Target, a CheW-like domain-containing protein from a Planctomycetota bacterium: MSERGSHACSFRLDGRLFGFDLARVREVHPYSPWVPVPLAHRGIHGLVNLRGRIHLILNIRALLGLPEKAPSESDLLILFNETAGPSLGVVVDEIGGILPLAGPSLDSSGPLVASAMAAKDDMLTMVRAEALISAVSQREPDGGEKS

Starting design, an 82-residue minibinder: MSEFIKRHEKQFNQPFEIPLGPNSKVTVRVRLESENVLIQRMEDDKGKYFEERVPIDGLTEEQITQALSLGYLKAIEEVVNN

Modelled complex:
């Protein structure tokens, strides 16, 4: 079933409003100290240890082609539930709140952006949470669709 | 590929110690086996490890870093979160 979810977990990057399907989100976590890994893809922020579990945190700003920003203690993490894959999350500038996904949308066939729609006085851009790991890792079957 | 190698020269074959929890750390190295193959290794302080050869011939910098990032995800699962 490819029906759109009913609510978004909204957030801001570079002042712009984005969202994930709320069903993909486990929690929002305040800033947490992170550690880098060497030679990581530009879409990798780093690793965080949250209550004994290691999460790979993605730099979604970089993946969306937005201007880079120095890490800040005001940054927040959106952590995905495990049904979306391994322990993953993203770093965002601000949380925008939970928004209903009622009304018309402009759908996209692109890899990361699913749709855009009006949200009060703003434009909400919906991001495909499940596609983010492919963007940083080039996960494909070994059977010949790679390279 | 010399441009990727030159850009990251300081990081090759250098240990990075990453504290990932209480009494837990791992050491990460990426080294050149040749101008066309990297060796990516993550090892904890008890000798548990993940190591992978990463062919890079003909790959763009983005493709190389994507391969290494996939390796880190695998390594975390094998060494840290399993």

The target site comprised a loop from Val35 to Ile44, a hydrophobic strand surface formed by Leu47, Ile54 and Leu56, and a helix from Ile133 to Ser137. The binder's second helix ran across all three, while its first helix and first two strands gathered around the loop. Structures and outcomes alike were computed, and nothing was measured.

## Trial 1: S69V and Y72F

With S69V and Y72F in the second helix, predicted binding was much weaker. Ser69 and Tyr72 had hydrogen-bonded to the target backbone at His41 and Pro38, respectively. Their replacements lacked hydroxyls and offered only packing, Val69 against target Ile44 and Phe72 against target Val37, Pro38 and Leu47. The binder shifted, suggesting that the bonds had helped position it. The starting design remained the current lead.

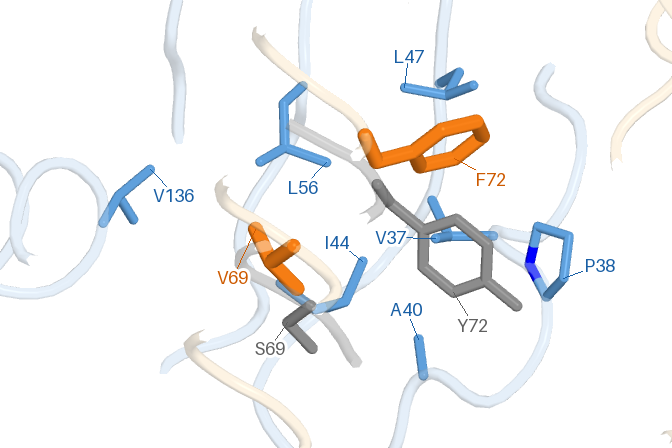
Y72F and S69V are shown near target Pro38, Ile44 and Leu47, with old side chains gray, new ones orange and target residues blue. Throughout, dashed lines are the polar contacts of just the one model drawn; the discussion ignores those that don't recur across predictions.

## Trial 2: P22K and L73I

P22K and L73I were expected to enhance affinity, and both were carried forward. Loop residue Pro22 had only grazed target Asn49, and Lys22 found no lasting partner. In the second helix, Ile73 met the same target residues as leucine had: Leu56, Pro86 and Ile133. Its branching may have suited this hydrophobic patch, but the contacts did not clearly explain the gain.

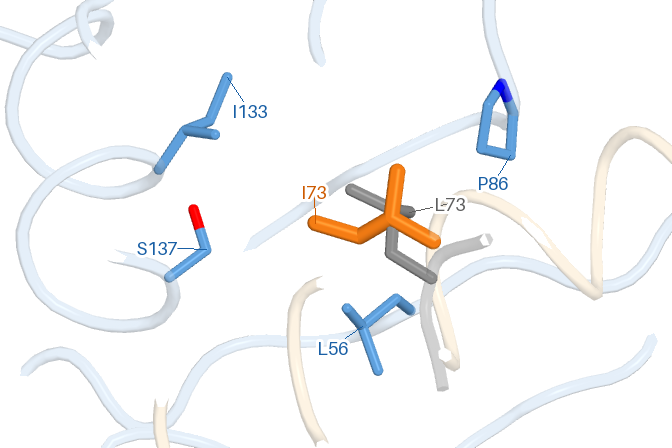
L73I is shown with target Leu56, Pro86 and Ile133.

## Trial 3: F12Q and L70Q

F12Q with L70Q was computed to be unfavorable against the current lead. Phe12, in a binder loop, had rested on target Leu39, a contact glutamine did not maintain. Gln70 still touched target Ser137, but nearby binder Gln66 lost its hydrogen bond to the target's Ala135 backbone. Either loss could have mattered.

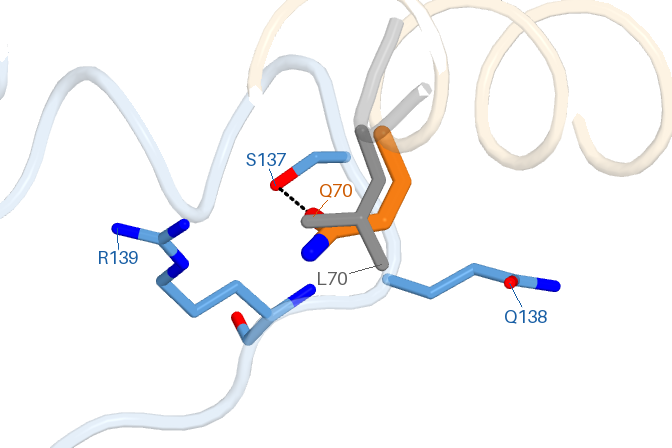
L70Q is shown beside target Ser137, Gln138 and Arg139.

## Trial 4: L20F and L38K

The strand edits L20F and L38K were expected to reduce affinity greatly. Phe20 kept leucine's contact with target Ile54 but lost its backbone hydrogen bond to target Asn49, perhaps because the larger ring displaced the strand. Binder position 38 had no stable target contact in either form, although a charge there might have disturbed the fold.

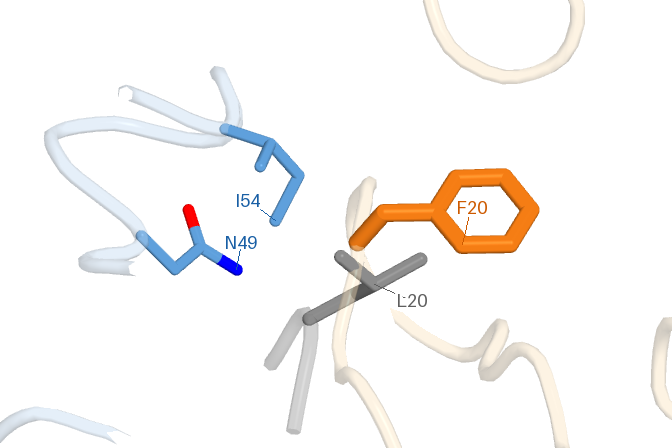
L20F is shown with target Asn49 and Ile54.

## Trial 5: F4Y and T65K

The variant with F4Y and T65K was expected to be a much weaker binder. In the first helix, Phe4 had packed against target Leu39, which the more polar Tyr4 scarcely reached. Lys65, in the second helix, retained threonine's contacts with target Ala40 and His41. These modest changes did not account for the size of the decline.

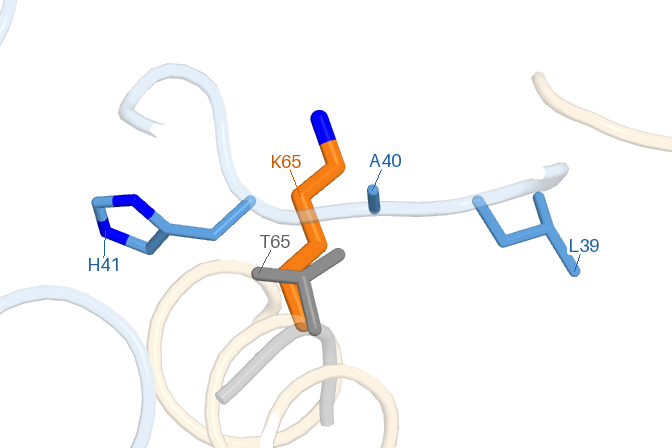
T65K is shown alongside target Leu39, Ala40 and His41.

## Trial 6: P19W and S69L

P19W and S69L were computed to be strongly unfavorable. In the current lead, Pro19 on the first strand brushed target Val35 and Asn49, and Ser69 hydrogen-bonded to the backbone of target Val136. The variant could not be placed reliably, so its contacts were unknown. Added bulk and the missing hydroxyl were both plausible causes.

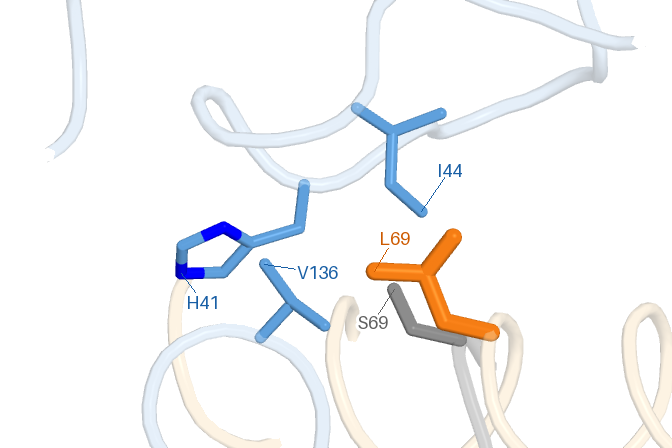
S69L is shown near target His41, Ile44 and Val136, with the variant laid onto the earlier design's pose.

## Trial 7: Q11L and L68T

Q11L and L68T left predicted binding essentially unchanged, and neither was kept. In the first helix, Leu11 still lay against target Leu39 but gave up glutamine's hydrogen bond to its backbone. Thr68, in the second helix, made the opposite trade, replacing packing on that residue with a bond to its backbone. The two changes may have offset each other.

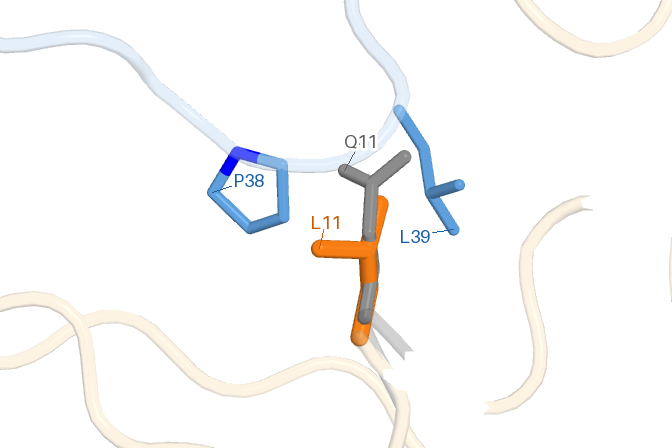
Q11L is shown with target Pro38 and Leu39.

## Trial 8: Q11Y and S69T

After Q11Y and S69T, predicted binding was stronger, and this variant became the current lead. Tyr11 packed against target Leu39 without glutamine's hydrogen bond. Where Ser69 had bonded to the backbone of target Val136, Thr69 bonded to that of target His41 and also pressed against target Ile44 and Val136. Threonine's hydroxyl and methyl together probably suited this mixed surface, though the share of each edit was unresolved.

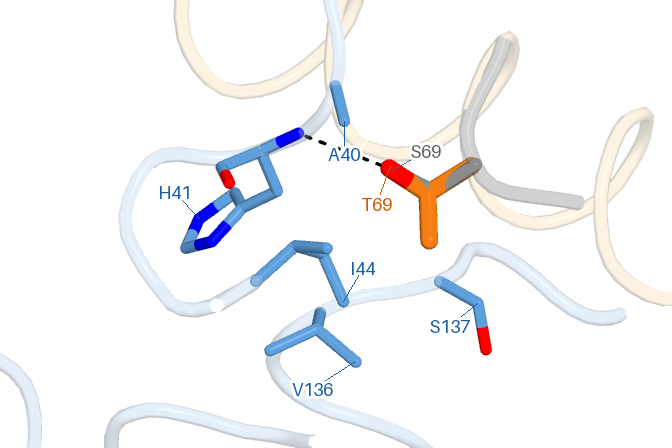
S69T is shown among target His41, Ile44 and Val136.

## Trial 9: K22P and P55E

K22P and P55E were computed to be favorable and entered the current lead. The first restored the binder's original loop proline, and the second put glutamate in its fourth strand. Neither position engaged the target steadily before or after, so contacts offered no explanation. Removing a proline may have helped the strand by restoring a backbone hydrogen-bond donor.

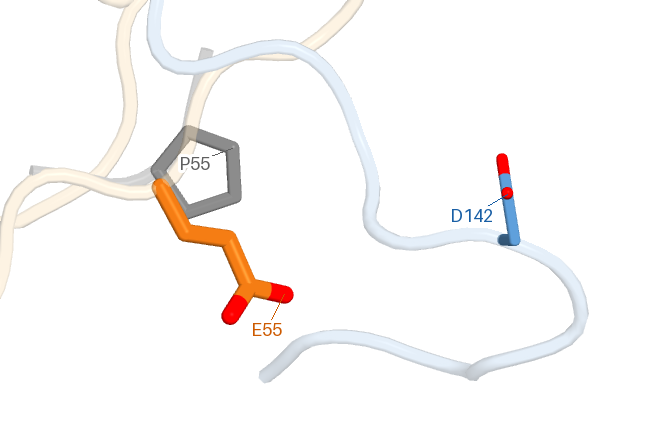
P55E is shown with target Asp142.

## Trial 10: E62D and Q66E

E62D and Q66E, both in the second helix, were expected to reduce affinity sharply. Glu62 had formed a hydrogen bond with target His41 and a salt bridge with target Arg42, whereas the shorter Asp62 only skimmed the arginine. Glu66 preserved glutamine's packing but lost its hydrogen bonds to target Gln138 and the target's Ala135 backbone. Reach at position 62 and an amide donor at position 66 may both have been needed.

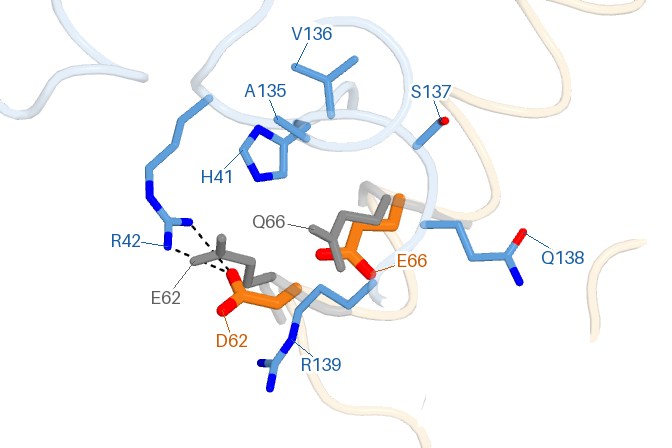
Q66E and E62D are shown with target His41, Arg42, Ala135 and Gln138.

## Trial 11: F16I and T69I

Combining F16I with T69I made predicted binding far weaker. Phe16, on the first strand, had covered target Pro38, and aromatic rings often pack well against proline. Isoleucine removed that ring and, at position 69, the hydroxyl suited to the target's His41 backbone. No dependable pose emerged, leaving these explanations tentative.

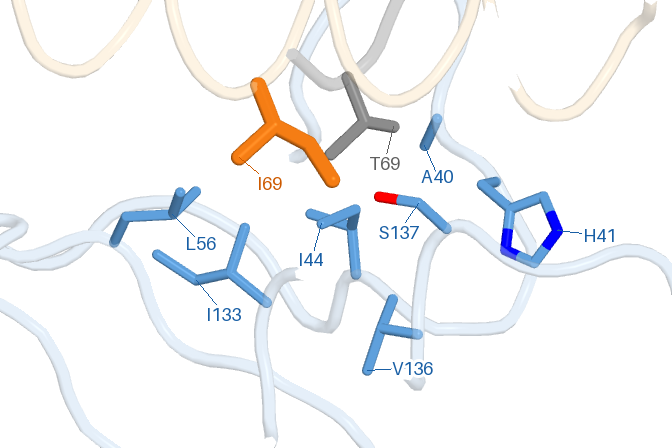
T69I is shown among target His41, Ile44, Leu56 and Val136.

## Trial 12: Y11W and Q66L

The design carrying Y11W and Q66L was expected to be a far weaker binder. Tyr11 had lain against target Pro38 and Leu39, while Gln66 had hydrogen-bonded at the end of the target helix. Leucine's side chain could not make such bonds, and tryptophan may have crowded the loop, but the variant's placement was too uncertain to reveal new contacts.

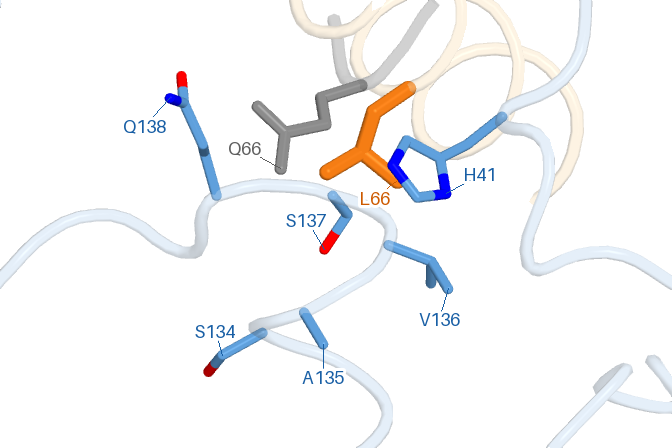
Q66L is shown near target His41, Ala135 and Gln138, with the variant laid onto the earlier design's pose.

## Trial 13: I76V and N81D

I76V and N81D, late in the second helix, were computed to be highly unfavorable. Ile76 had packed against target Leu47 and Ile54, but the smaller valine only brushed target Leu47 and Pro86. Asn81 had packed against and hydrogen-bonded to target Arg53 and Ile54. Asp81 traded all this for a salt bridge to the arginine, which apparently could not repay the combined losses.

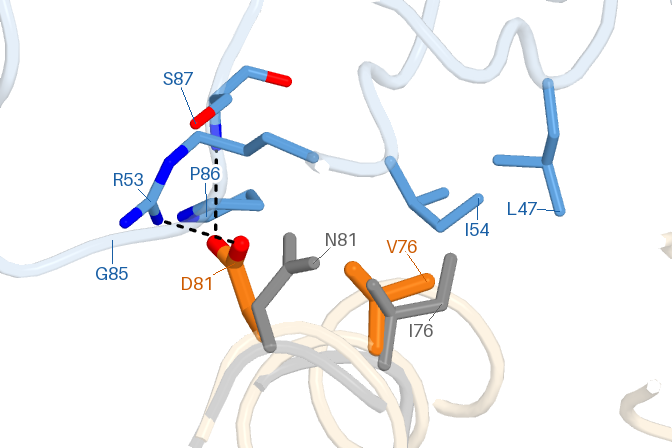
N81D and I76V are shown with target Leu47, Arg53, Ile54 and Pro86.

## Trial 14: F16N and Y72L

F16N and Y72L were expected to reduce affinity substantially. Asn16 stayed against target Pro38 and gained a hydrogen bond to the backbone of target Pro36. Leu72 still touched target Val37 but lost tyrosine's contact with target Ala40 and its bond to the Pro38 backbone. As in trial 1, this suggested a role for the tyrosine hydroxyl, although neither trial isolated it.

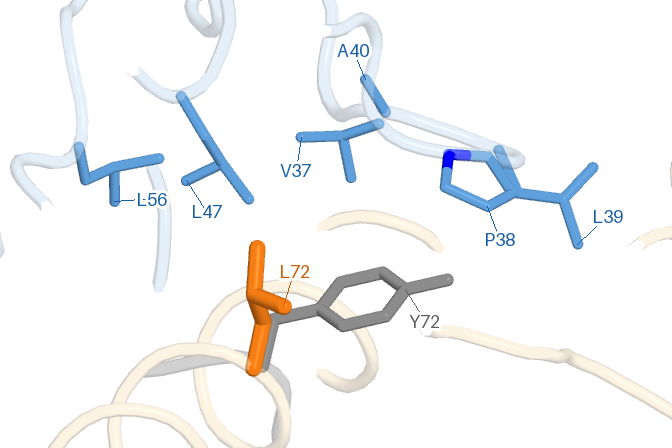
Y72L is shown with target Val37, Pro38 and Ala40.

## Trial 15: T69S and I73P

With T69S and I73P, predicted binding was much weaker. Ser69 kept the bond to target His41 and the contact with target Ile44, but no longer packed against target Val136. Pro73 exchanged target Leu56 and Ile133 for Leu47 and Ile54 as the binder moved. Proline interrupts helical hydrogen bonding, so it may have distorted the main interface helix.

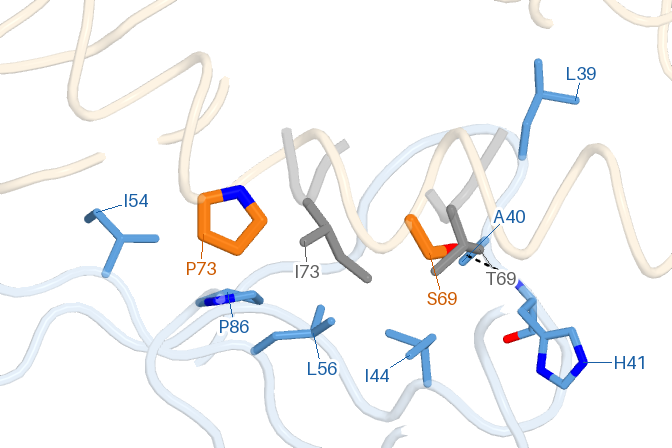
T69S and I73P are shown with target His41, Ile44, Ile54 and Pro86.

## Trial 16: L20V and V80K

L20V with V80K was computed to be roughly neutral and was not adopted. Both original residues had packed against target Ile54. Val20 hardly touched it and lost the backbone bond to target Asn49. Lys80 instead formed a salt bridge with target Glu82 and hydrogen bonds to the target backbone at Thr83 and Gly85, while approaching the like charge of target Arg53. The gains may have balanced the losses.

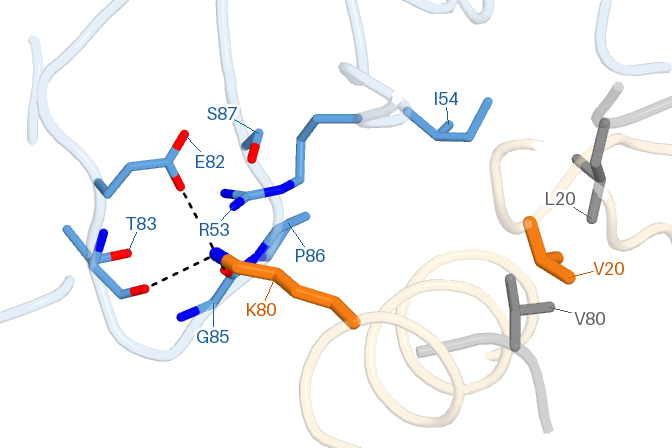
V80K and L20V are shown near target Arg53, Ile54 and Glu82, with the old binder laid onto the new pose.

## The final design

The best design came from trial 9 and differed from the start by Q11Y, P55E, S69T and L73I. Its interface was modelled with confidence, and it was expected to be a much stronger binder than the starting design.

Final sequence: MSEFIKRHEKYFNQPFEIPLGPNSKVTVRVRLESENVLIQRMEDDKGKYFEERVEIDGLTEEQITQALTLGYIKAIEEVVNN

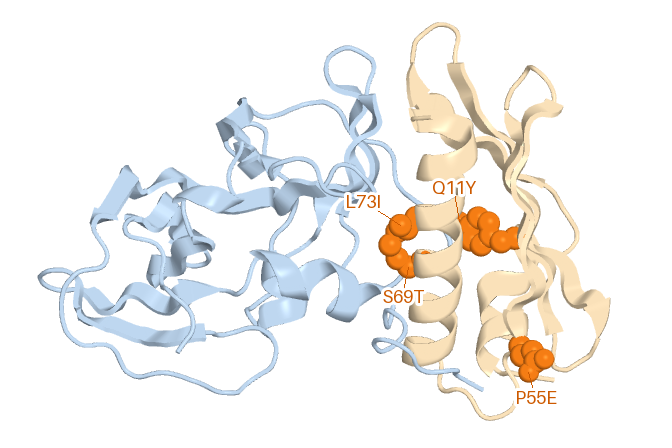
The final complex is shown with the target pale blue, the binder pale orange and side chains that differ from the start as orange spheres.

## What this target wants

Because edits came in pairs, preferences at single positions remained inferences. The predictions favored aromatic and hydrophobic cover for target Pro38 and Leu39, supplied by binder Phe4, Tyr11, Phe12 and Phe16. Against the target's strands they favored aliphatic residues, notably binder Ile73 and Ile76, while positions 20 and 80 tolerated a joint change.

Along the second helix, they favored side chains that both packed and hydrogen-bonded: a long acid at 62 for target His41 and Arg42, and, for the target backbone, amides at 66 and 81, threonine at 69 and tyrosine at 72. They disfavored variants that removed the hydroxyl at 69 or 72, replaced either amide, shortened residue 62 or 76, or put proline within this helix.